# Mutating an antibody Fv against the cell division protein ZapA

Target, ZapA from Bacteroidia (possibly a single domain of it): MKDKDFRIHIKIDGRVYPLNINRDEEERYRKAAKIVEETISSFRKMFQDNDNQDILAMTAFQVALRYTEEQQSRDYSQFVDDIKDIKDDISDFLKEKEKK

Starting Fv: VH: QVQLVQSGAEVKKPGASVKVSCKASGYSITGAAIHWVRQAPGQGLEWMGWIIPPFNRTNYAQKVQGRVTMTADTSTSTAYMDLRSLRSDDTAVYYCARRDFFVSIIVWGQGTTVTVSS VL: DIVMTQTPLSLSVTPGQPASISCKSSQSLVDFRGVNDLYWYLQKPGQPPQLLIYEASNRASGVPDRFSGSGSGTDFTLKISRVEAEDVGIYYCMQDRNGPFTFGQGTKVEIK

Predicted complex (target, then binder):
């Protein structure tokens, strides 16, 4: 009785992909597809001379860049929580993290 | 929450240059395109170009091509627009705008008035 | 360049009455998704532009439901069902289908 019996169809770059998922994950899967579509749209508008393979590669890179940025932010938040009682140091640390 | 804060007003003579800054507070600029739009007194909005900071890629409107340089410093979340060889018809309010790649959210800076007069 | 043409350029409206602004593009704004890359902005006096409508018909967050966008291809309309005092300003349509991204001339909306 696995919940992966729920079938949805997502559309990415004009192609339809069927997925078997848990029903309670449907919103998350559709959101992921929407993010990919929006990013493809942004890059096509900006890089009109690039072929489709380049657009998809840049899209994948941008999604990965956002992911790694989110991971770095979580690690930083844990560090800041450990020294939370040092208010001035936390403020200075955050200013210095922006490099300049 | 998310704000774009631009540098202060500038008064310049013809032939000089101006560099306007646009700092994003509360997030990185690597997930968005930064657009620059200007508005001459009593006139409409004119798109000047954009920069995509992670790729350091730019596109400039033909009217300012050759006179504008757009840059970004991702470590400080700050974008810059440098306009050279200023003319009196460059007098305008200059806006930066952040367009997120993942969602249709657009945030505008407060504007920077640049006045070019003899 | 895609030319964006707004009509009228000025509109004087009695409070509580409807207003309608047309925007025509010189080329289709339909992208590969079948989405119209057309946006409506309001610039209130002394303020930067604020987004009202994205992708021709979707209201931006916090925008009252008296604002609606419609149209497809090259012909687009912004409607305000009941104009209020805070709706005064200059309305712009904008396209990002192709660079350079371009704006209409603007429509100044005033209260009679």

Binder residues carry the prefix H: or L: for the heavy or light chain, and target residues have no prefix. Numbering is sequential along each chain rather than by an antibody scheme. All structures and binding effects described here were computed, not measured.

The site was largely helical. Heavy-chain residues H:W50, H:I52, H:F55 and H:F101 covered a hydrophobic patch formed by F43, M46, F47, M58 and F61. Nearby, CDR-H1 hydrogen-bonded to Q62 and E69, and H:D100 formed a salt bridge with R66. The light chain met a more polar stretch, where L:R33 paired with E38, L:D37 and L:D96 paired with K45, and L:F32 lay against I40, S41 and R44.

## 1. H:S28H/H:F102W/L:D37Y

The candidate H:S28H/H:F102W/L:D37Y scored far below the starting design. The original residues had supplied a hydrogen bond to E69 (H:S28), packing against I35, Q62, V63 and R66 (H:F102), and a salt bridge to K45 (L:D37). The mutant could not be placed reliably on the target. Added bulk or the lost charge may have been responsible, but no single mutation could be blamed.

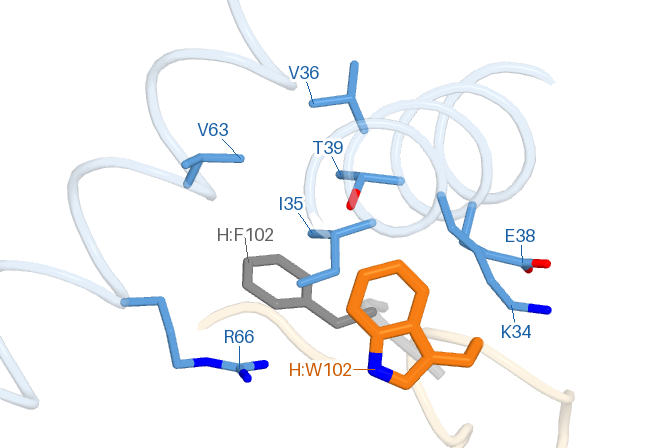
H:F102W overlaid on the earlier pose near I35, V63 and R66, with the old side chain gray, the new one orange and target residues blue. Throughout, dashed lines are the polar contacts of just the one model drawn; some don't hold up in repeat predictions, and the text doesn't count them.

## 2. H:F55R/L:F32Y

Computed binding went down sharply with H:F55R/L:F32Y. H:F55 in CDR-H2 had rested on F43, M58 and F61, a nonpolar surface likely to suit a charged arginine poorly. The change in CDR-L1 added only a hydroxyl, although without a dependable structure the two effects could not be separated.

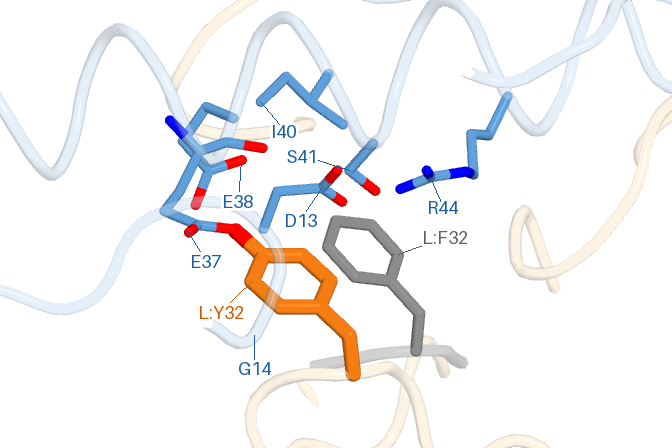
L:F32Y overlaid on the earlier pose near E37, I40, S41 and R44.

## 3. L:F32V/L:G99Q

L:F32V/L:G99Q was predicted to be harmless but brought no gain, and it was not kept. Valine gave up the ring's packing and only grazed R44. In CDR-L3, the new glutamine hydrogen-bonded to the backbone of K45 and M46, where glycine had offered little, while L:N98 lost its bond to Q48. These gains and losses may have cancelled.

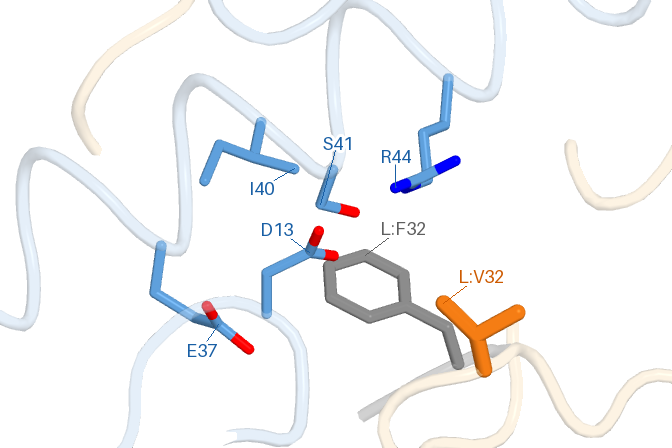
L:F32V beside I40, S41 and R44.

## 4. H:W50I/H:R57L/L:F32M

H:W50I/H:R57L/L:F32M scored about level with the starting design, which remained the best design so far. Isoleucine preserved the contact with M46, and leucine kept F47 while also reaching M58, suggesting that these CDR-H2 positions could accept aliphatic side chains. Methionine at L:32 made only marginal contact with R44. Elsewhere, a backbone hydrogen bond to Q62 shifted from H:T30 to H:P53.

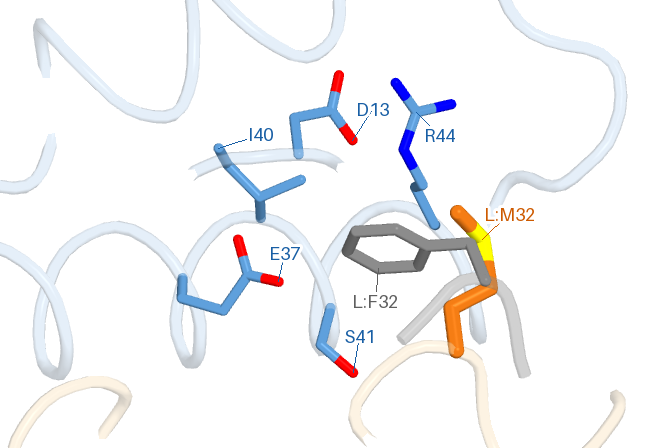
L:F32M beside I40, S41 and R44.

## 5. H:V103T/L:F32Y

The pair H:V103T/L:F32Y was predicted to boost binding and became the best design so far. Tyrosine retained the packing on S41 and R44, exchanged I40 for D13 and E37, and hydrogen-bonded to E37. Neither residue at H:103 made lasting contact with the target. An aromatic ring with a polar tip was therefore the likelier source of the gain, though this candidate did not isolate it. The result also pointed to H:F55R as the damaging mutation in candidate 2.

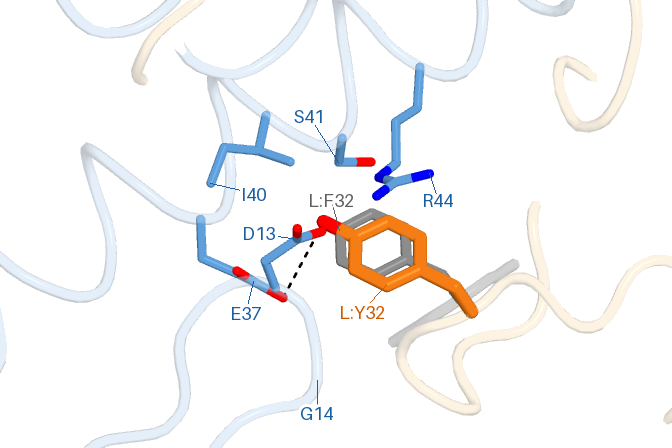
L:F32Y among D13, E37, S41 and R44.

## 6. H:I52V

With H:I52V alone, computed binding went up, and the mutation was carried forward. In the preceding design, isoleucine had touched F43, M46 and F47. Valine, shorter by one carbon, kept M46 and F47, and H:R57 gained a hydrogen bond to N50. The smaller side chain may have let CDR-H2 settle more comfortably on the hydrophobic patch.

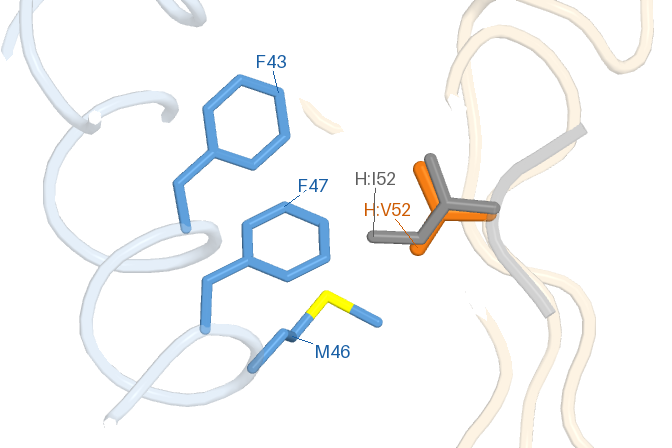
H:I52V next to F43, M46 and F47.

## 7. H:D100I/H:F101S/L:Y32R

The H:D100I/H:F101S/L:Y32R candidate was expected to be a much weaker binder than the best design so far. It removed the carboxylate paired with R66, the ring lying against F43 and Q62, and the tyrosine bonded to E37. No trustworthy pose emerged, so the new contacts were unknown, and any of these losses could have contributed.

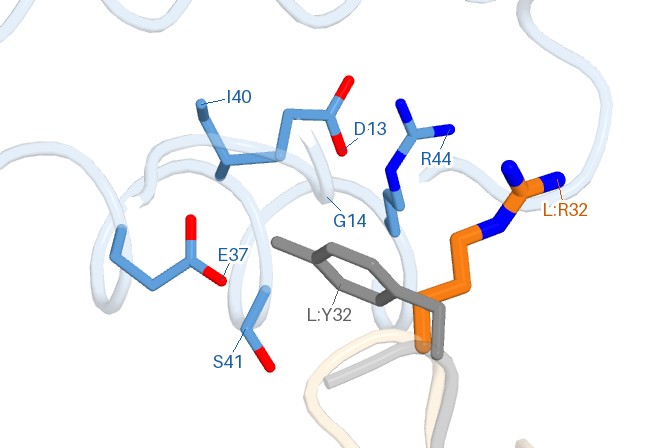
L:Y32R near D13, E37, S41 and R44.

## 8. H:F102E

H:F102E left computed binding essentially unchanged and was not adopted. The CDR-H3 phenylalanine had lain against I35, V63 and R66. Glutamate still touched I35 and formed a salt bridge with R66, while the backbone hydrogen bond of H:F101 moved from T39 to S42. The charge pair appeared to compensate for the lost aromatic packing.

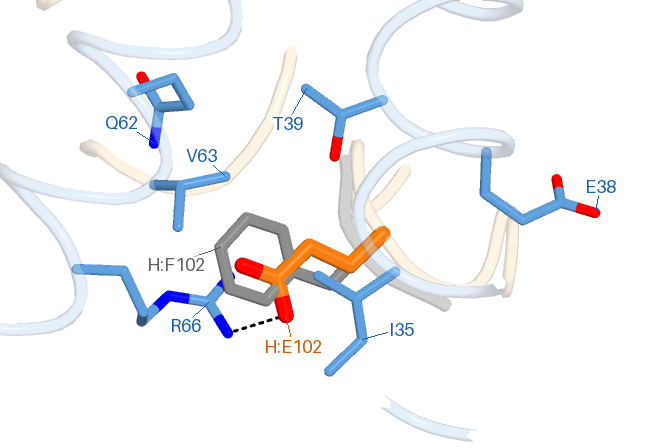
H:F102E among I35, V63 and R66.

## 9. H:T30D/H:G31L/H:R57K

H:T30D/H:G31L/H:R57K was predicted to diminish binding greatly. Aspartate kept the backbone bond to Q62 but lost threonine's bond to E69, and probably brought like charges together. Leucine added packing on L65 and R66, where glycine had made little contact. Lysine stayed on F47 without arginine's bond to N50. H:W50 also lost F47 and H:V52 lost M46, suggesting that the combination disturbed the fit on the hydrophobic patch.

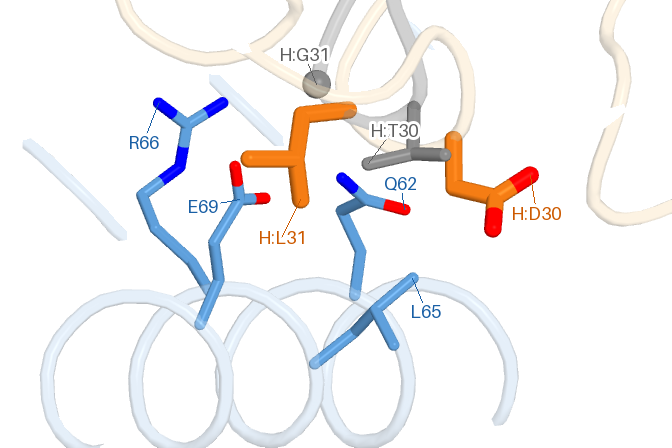
H:G31L and H:T30D alongside Q62, L65, R66 and E69.

## 10. H:N56D/H:T103V/L:Y32D

H:N56D/H:T103V/L:Y32D scored below the best design so far. Aspartate at L:32 hydrogen-bonded to S41 and paired with R44, but the tyrosine's packing and its bond to E37 disappeared, as did the salt bridge from L:D96 to K45. Neither heavy-chain position engaged the target consistently. The new charge pair apparently did not make up for what was lost.

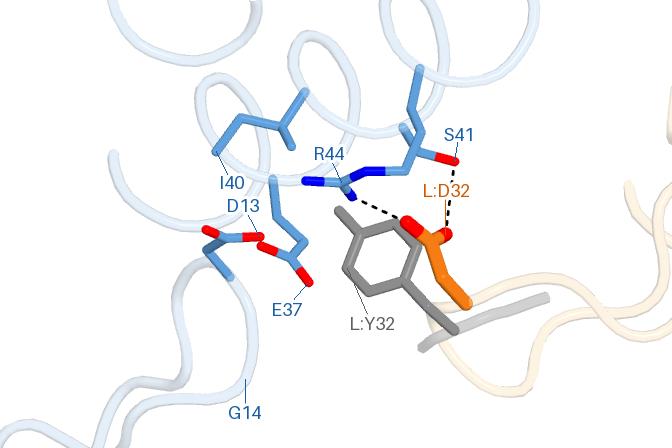
L:Y32D near E37, S41 and R44.

## 11. H:V52I/L:Y32F

The double reversion H:V52I/L:Y32F was predicted to be harmful. Isoleucine touched M46 and F47 as valine had, but the bond from H:R57 to N50 was lost. Phenylalanine covered E37, I40, S41 and R44 but could not hydrogen-bond to E37. This agreed with candidates 5 and 6, without showing how the loss was divided.

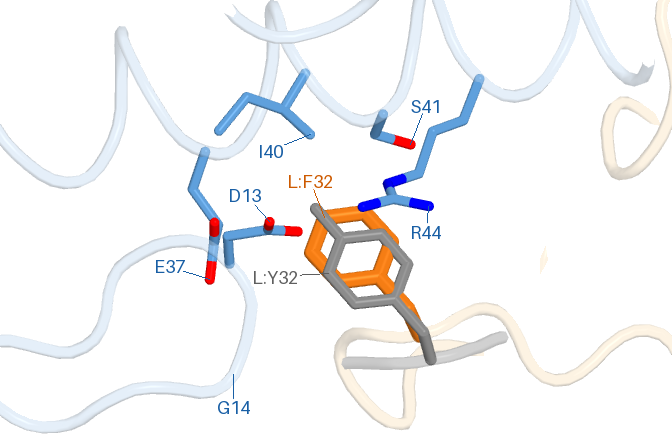
L:Y32F beside E37, I40, S41 and R44.

## 12. H:N56D/H:F102E/L:P100R

Computed binding went up with H:N56D/H:F102E/L:P100R, and all three mutations were kept. Glutamate again replaced aromatic packing with a salt bridge to R66 while staying against I35. H:R99 and the H:F101 backbone gained hydrogen bonds to S42, and L:D96 lost its hold on K45. Because H:F102E alone had been neutral, the gain seemed to require at least one of its companions. Neither had persistent target contacts before or after mutation, so the contacts did not explain the improvement.

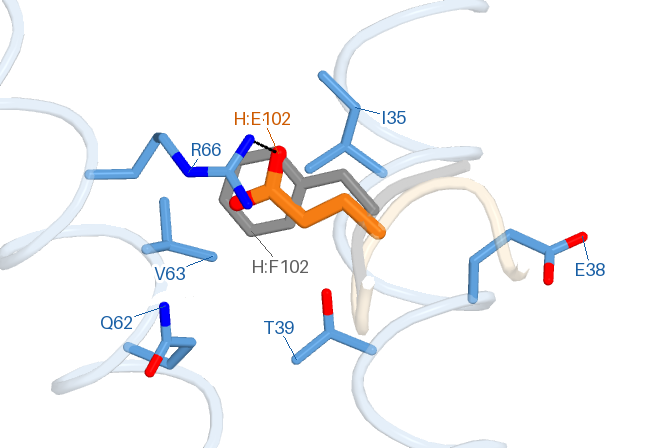
H:F102E with I35, T39, V63 and R66.

## 13. L:D31Y

L:D31Y was predicted to be neutral and was not retained. Aspartate had only brushed S41 and K45, whereas tyrosine lay against R44 and K45, and the L:D96 salt bridge returned. However, L:Y32 lost contact with R44 and L:R33 lost its bond to S41. The added ring seemed to gain its contacts at the expense of its CDR-L1 neighbours.

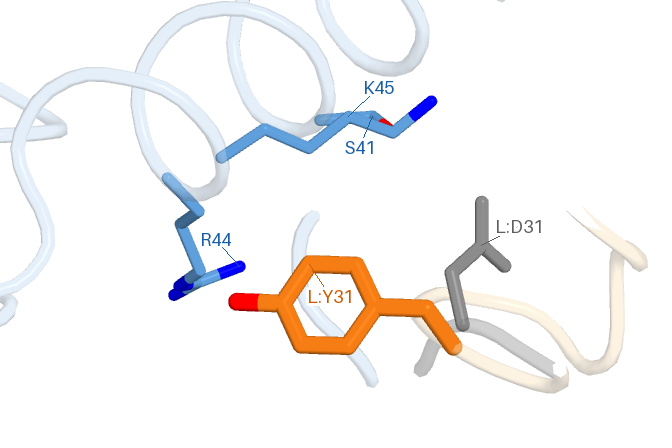
L:D31Y near S41, R44 and K45.

## 14. H:R99Y/H:I105S

H:R99Y/H:I105S scored above the best design so far and replaced it. The CDR-H3 arginine had hydrogen-bonded to S42 but held a positive charge close to K45. Tyrosine hydrogen-bonded to both residues and packed against S42 and M46. K45 also regained its salt bridge with L:D96 and formed a backbone-to-backbone bond with L:G99. Relief of repulsion and added packing offered a plausible explanation, although H:I105S, which had no stable target contact, may have contributed indirectly.

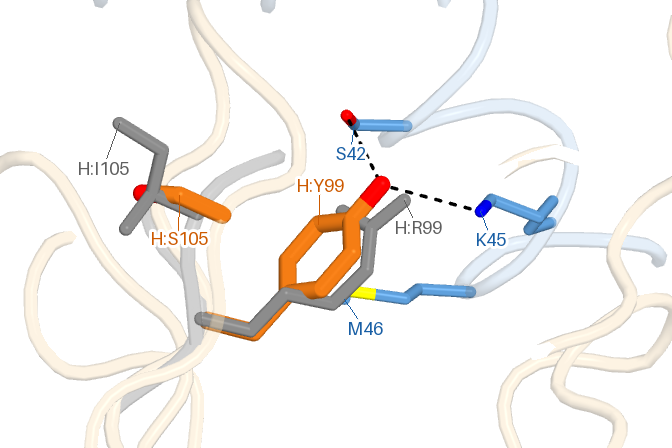
H:R99Y and H:I105S shown with S42, K45 and M46.

## 15. H:S28K/H:F55K

Computed binding fell steeply with H:S28K/H:F55K, and the binding geometry was left uncertain. The lysines replaced the serine bonded to E69 and the ring covering F43, M58 and F61. As in candidate 2, a charge facing that hydrophobic surface was a likely cause, but a cost from H:S28K could not be excluded.

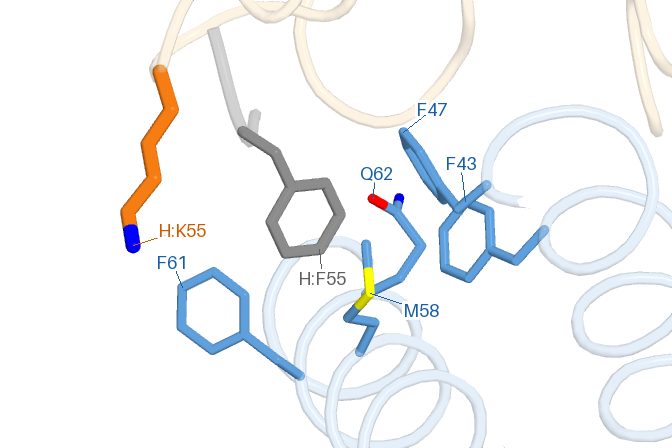
H:F55K overlaid on the earlier pose near F43, M58 and F61.

## The final design

Candidate 14 was the best overall and was expected to be a far stronger binder than the starting Fv. It carried H:I52V/H:N56D/H:R99Y/H:F102E/H:V103T/H:I105S/L:F32Y/L:P100R, and its interface was predicted with confidence.

Final Fv: VH: QVQLVQSGAEVKKPGASVKVSCKASGYSITGAAIHWVRQAPGQGLEWMGWIVPPFDRTNYAQKVQGRVTMTADTSTSTAYMDLRSLRSDDTAVYYCARYDFETSSIVWGQGTTVTVSS VL: DIVMTQTPLSLSVTPGQPASISCKSSQSLVDYRGVNDLYWYLQKPGQPPQLLIYEASNRASGVPDRFSGSGSGTDFTLKISRVEAEDVGIYYCMQDRNGRFTFGQGTKVEIK

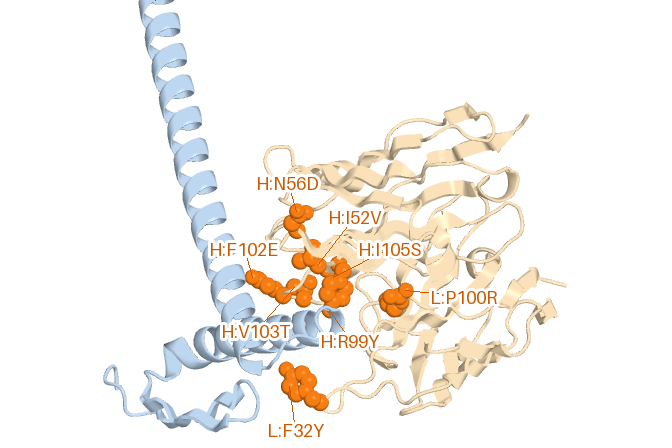
The final complex, with ZapA pale blue, the binder pale orange and side chains that differ from the start as orange spheres.

## What ZapA wants from a binder

The predictions favored nonpolar cover for F43, M46, F47, M58 and F61, supplied chiefly by aromatic residues at H:50, H:55 and H:101, with valine preferred to isoleucine at H:52. Along the polar stretch, they favored designs with tyrosines that both packed and hydrogen-bonded, at L:32 facing E37 and at H:99 facing S42 and K45. The best design also met K45 with acids at L:37 and L:96, R66 with an acid at H:100, E38 with arginine at L:33, and E69 with small hydroxyl side chains at H:28 and H:30. Position H:102 accepted either phenylalanine or glutamate.

The predictions argued against a positive charge at H:55 or close to K45, against removing H:D100 and H:F101 together, and against bulky or charged replacements at H:28, H:30 and H:31. Most of these preferences came from combined mutations, so their assignment to individual positions remained an inference.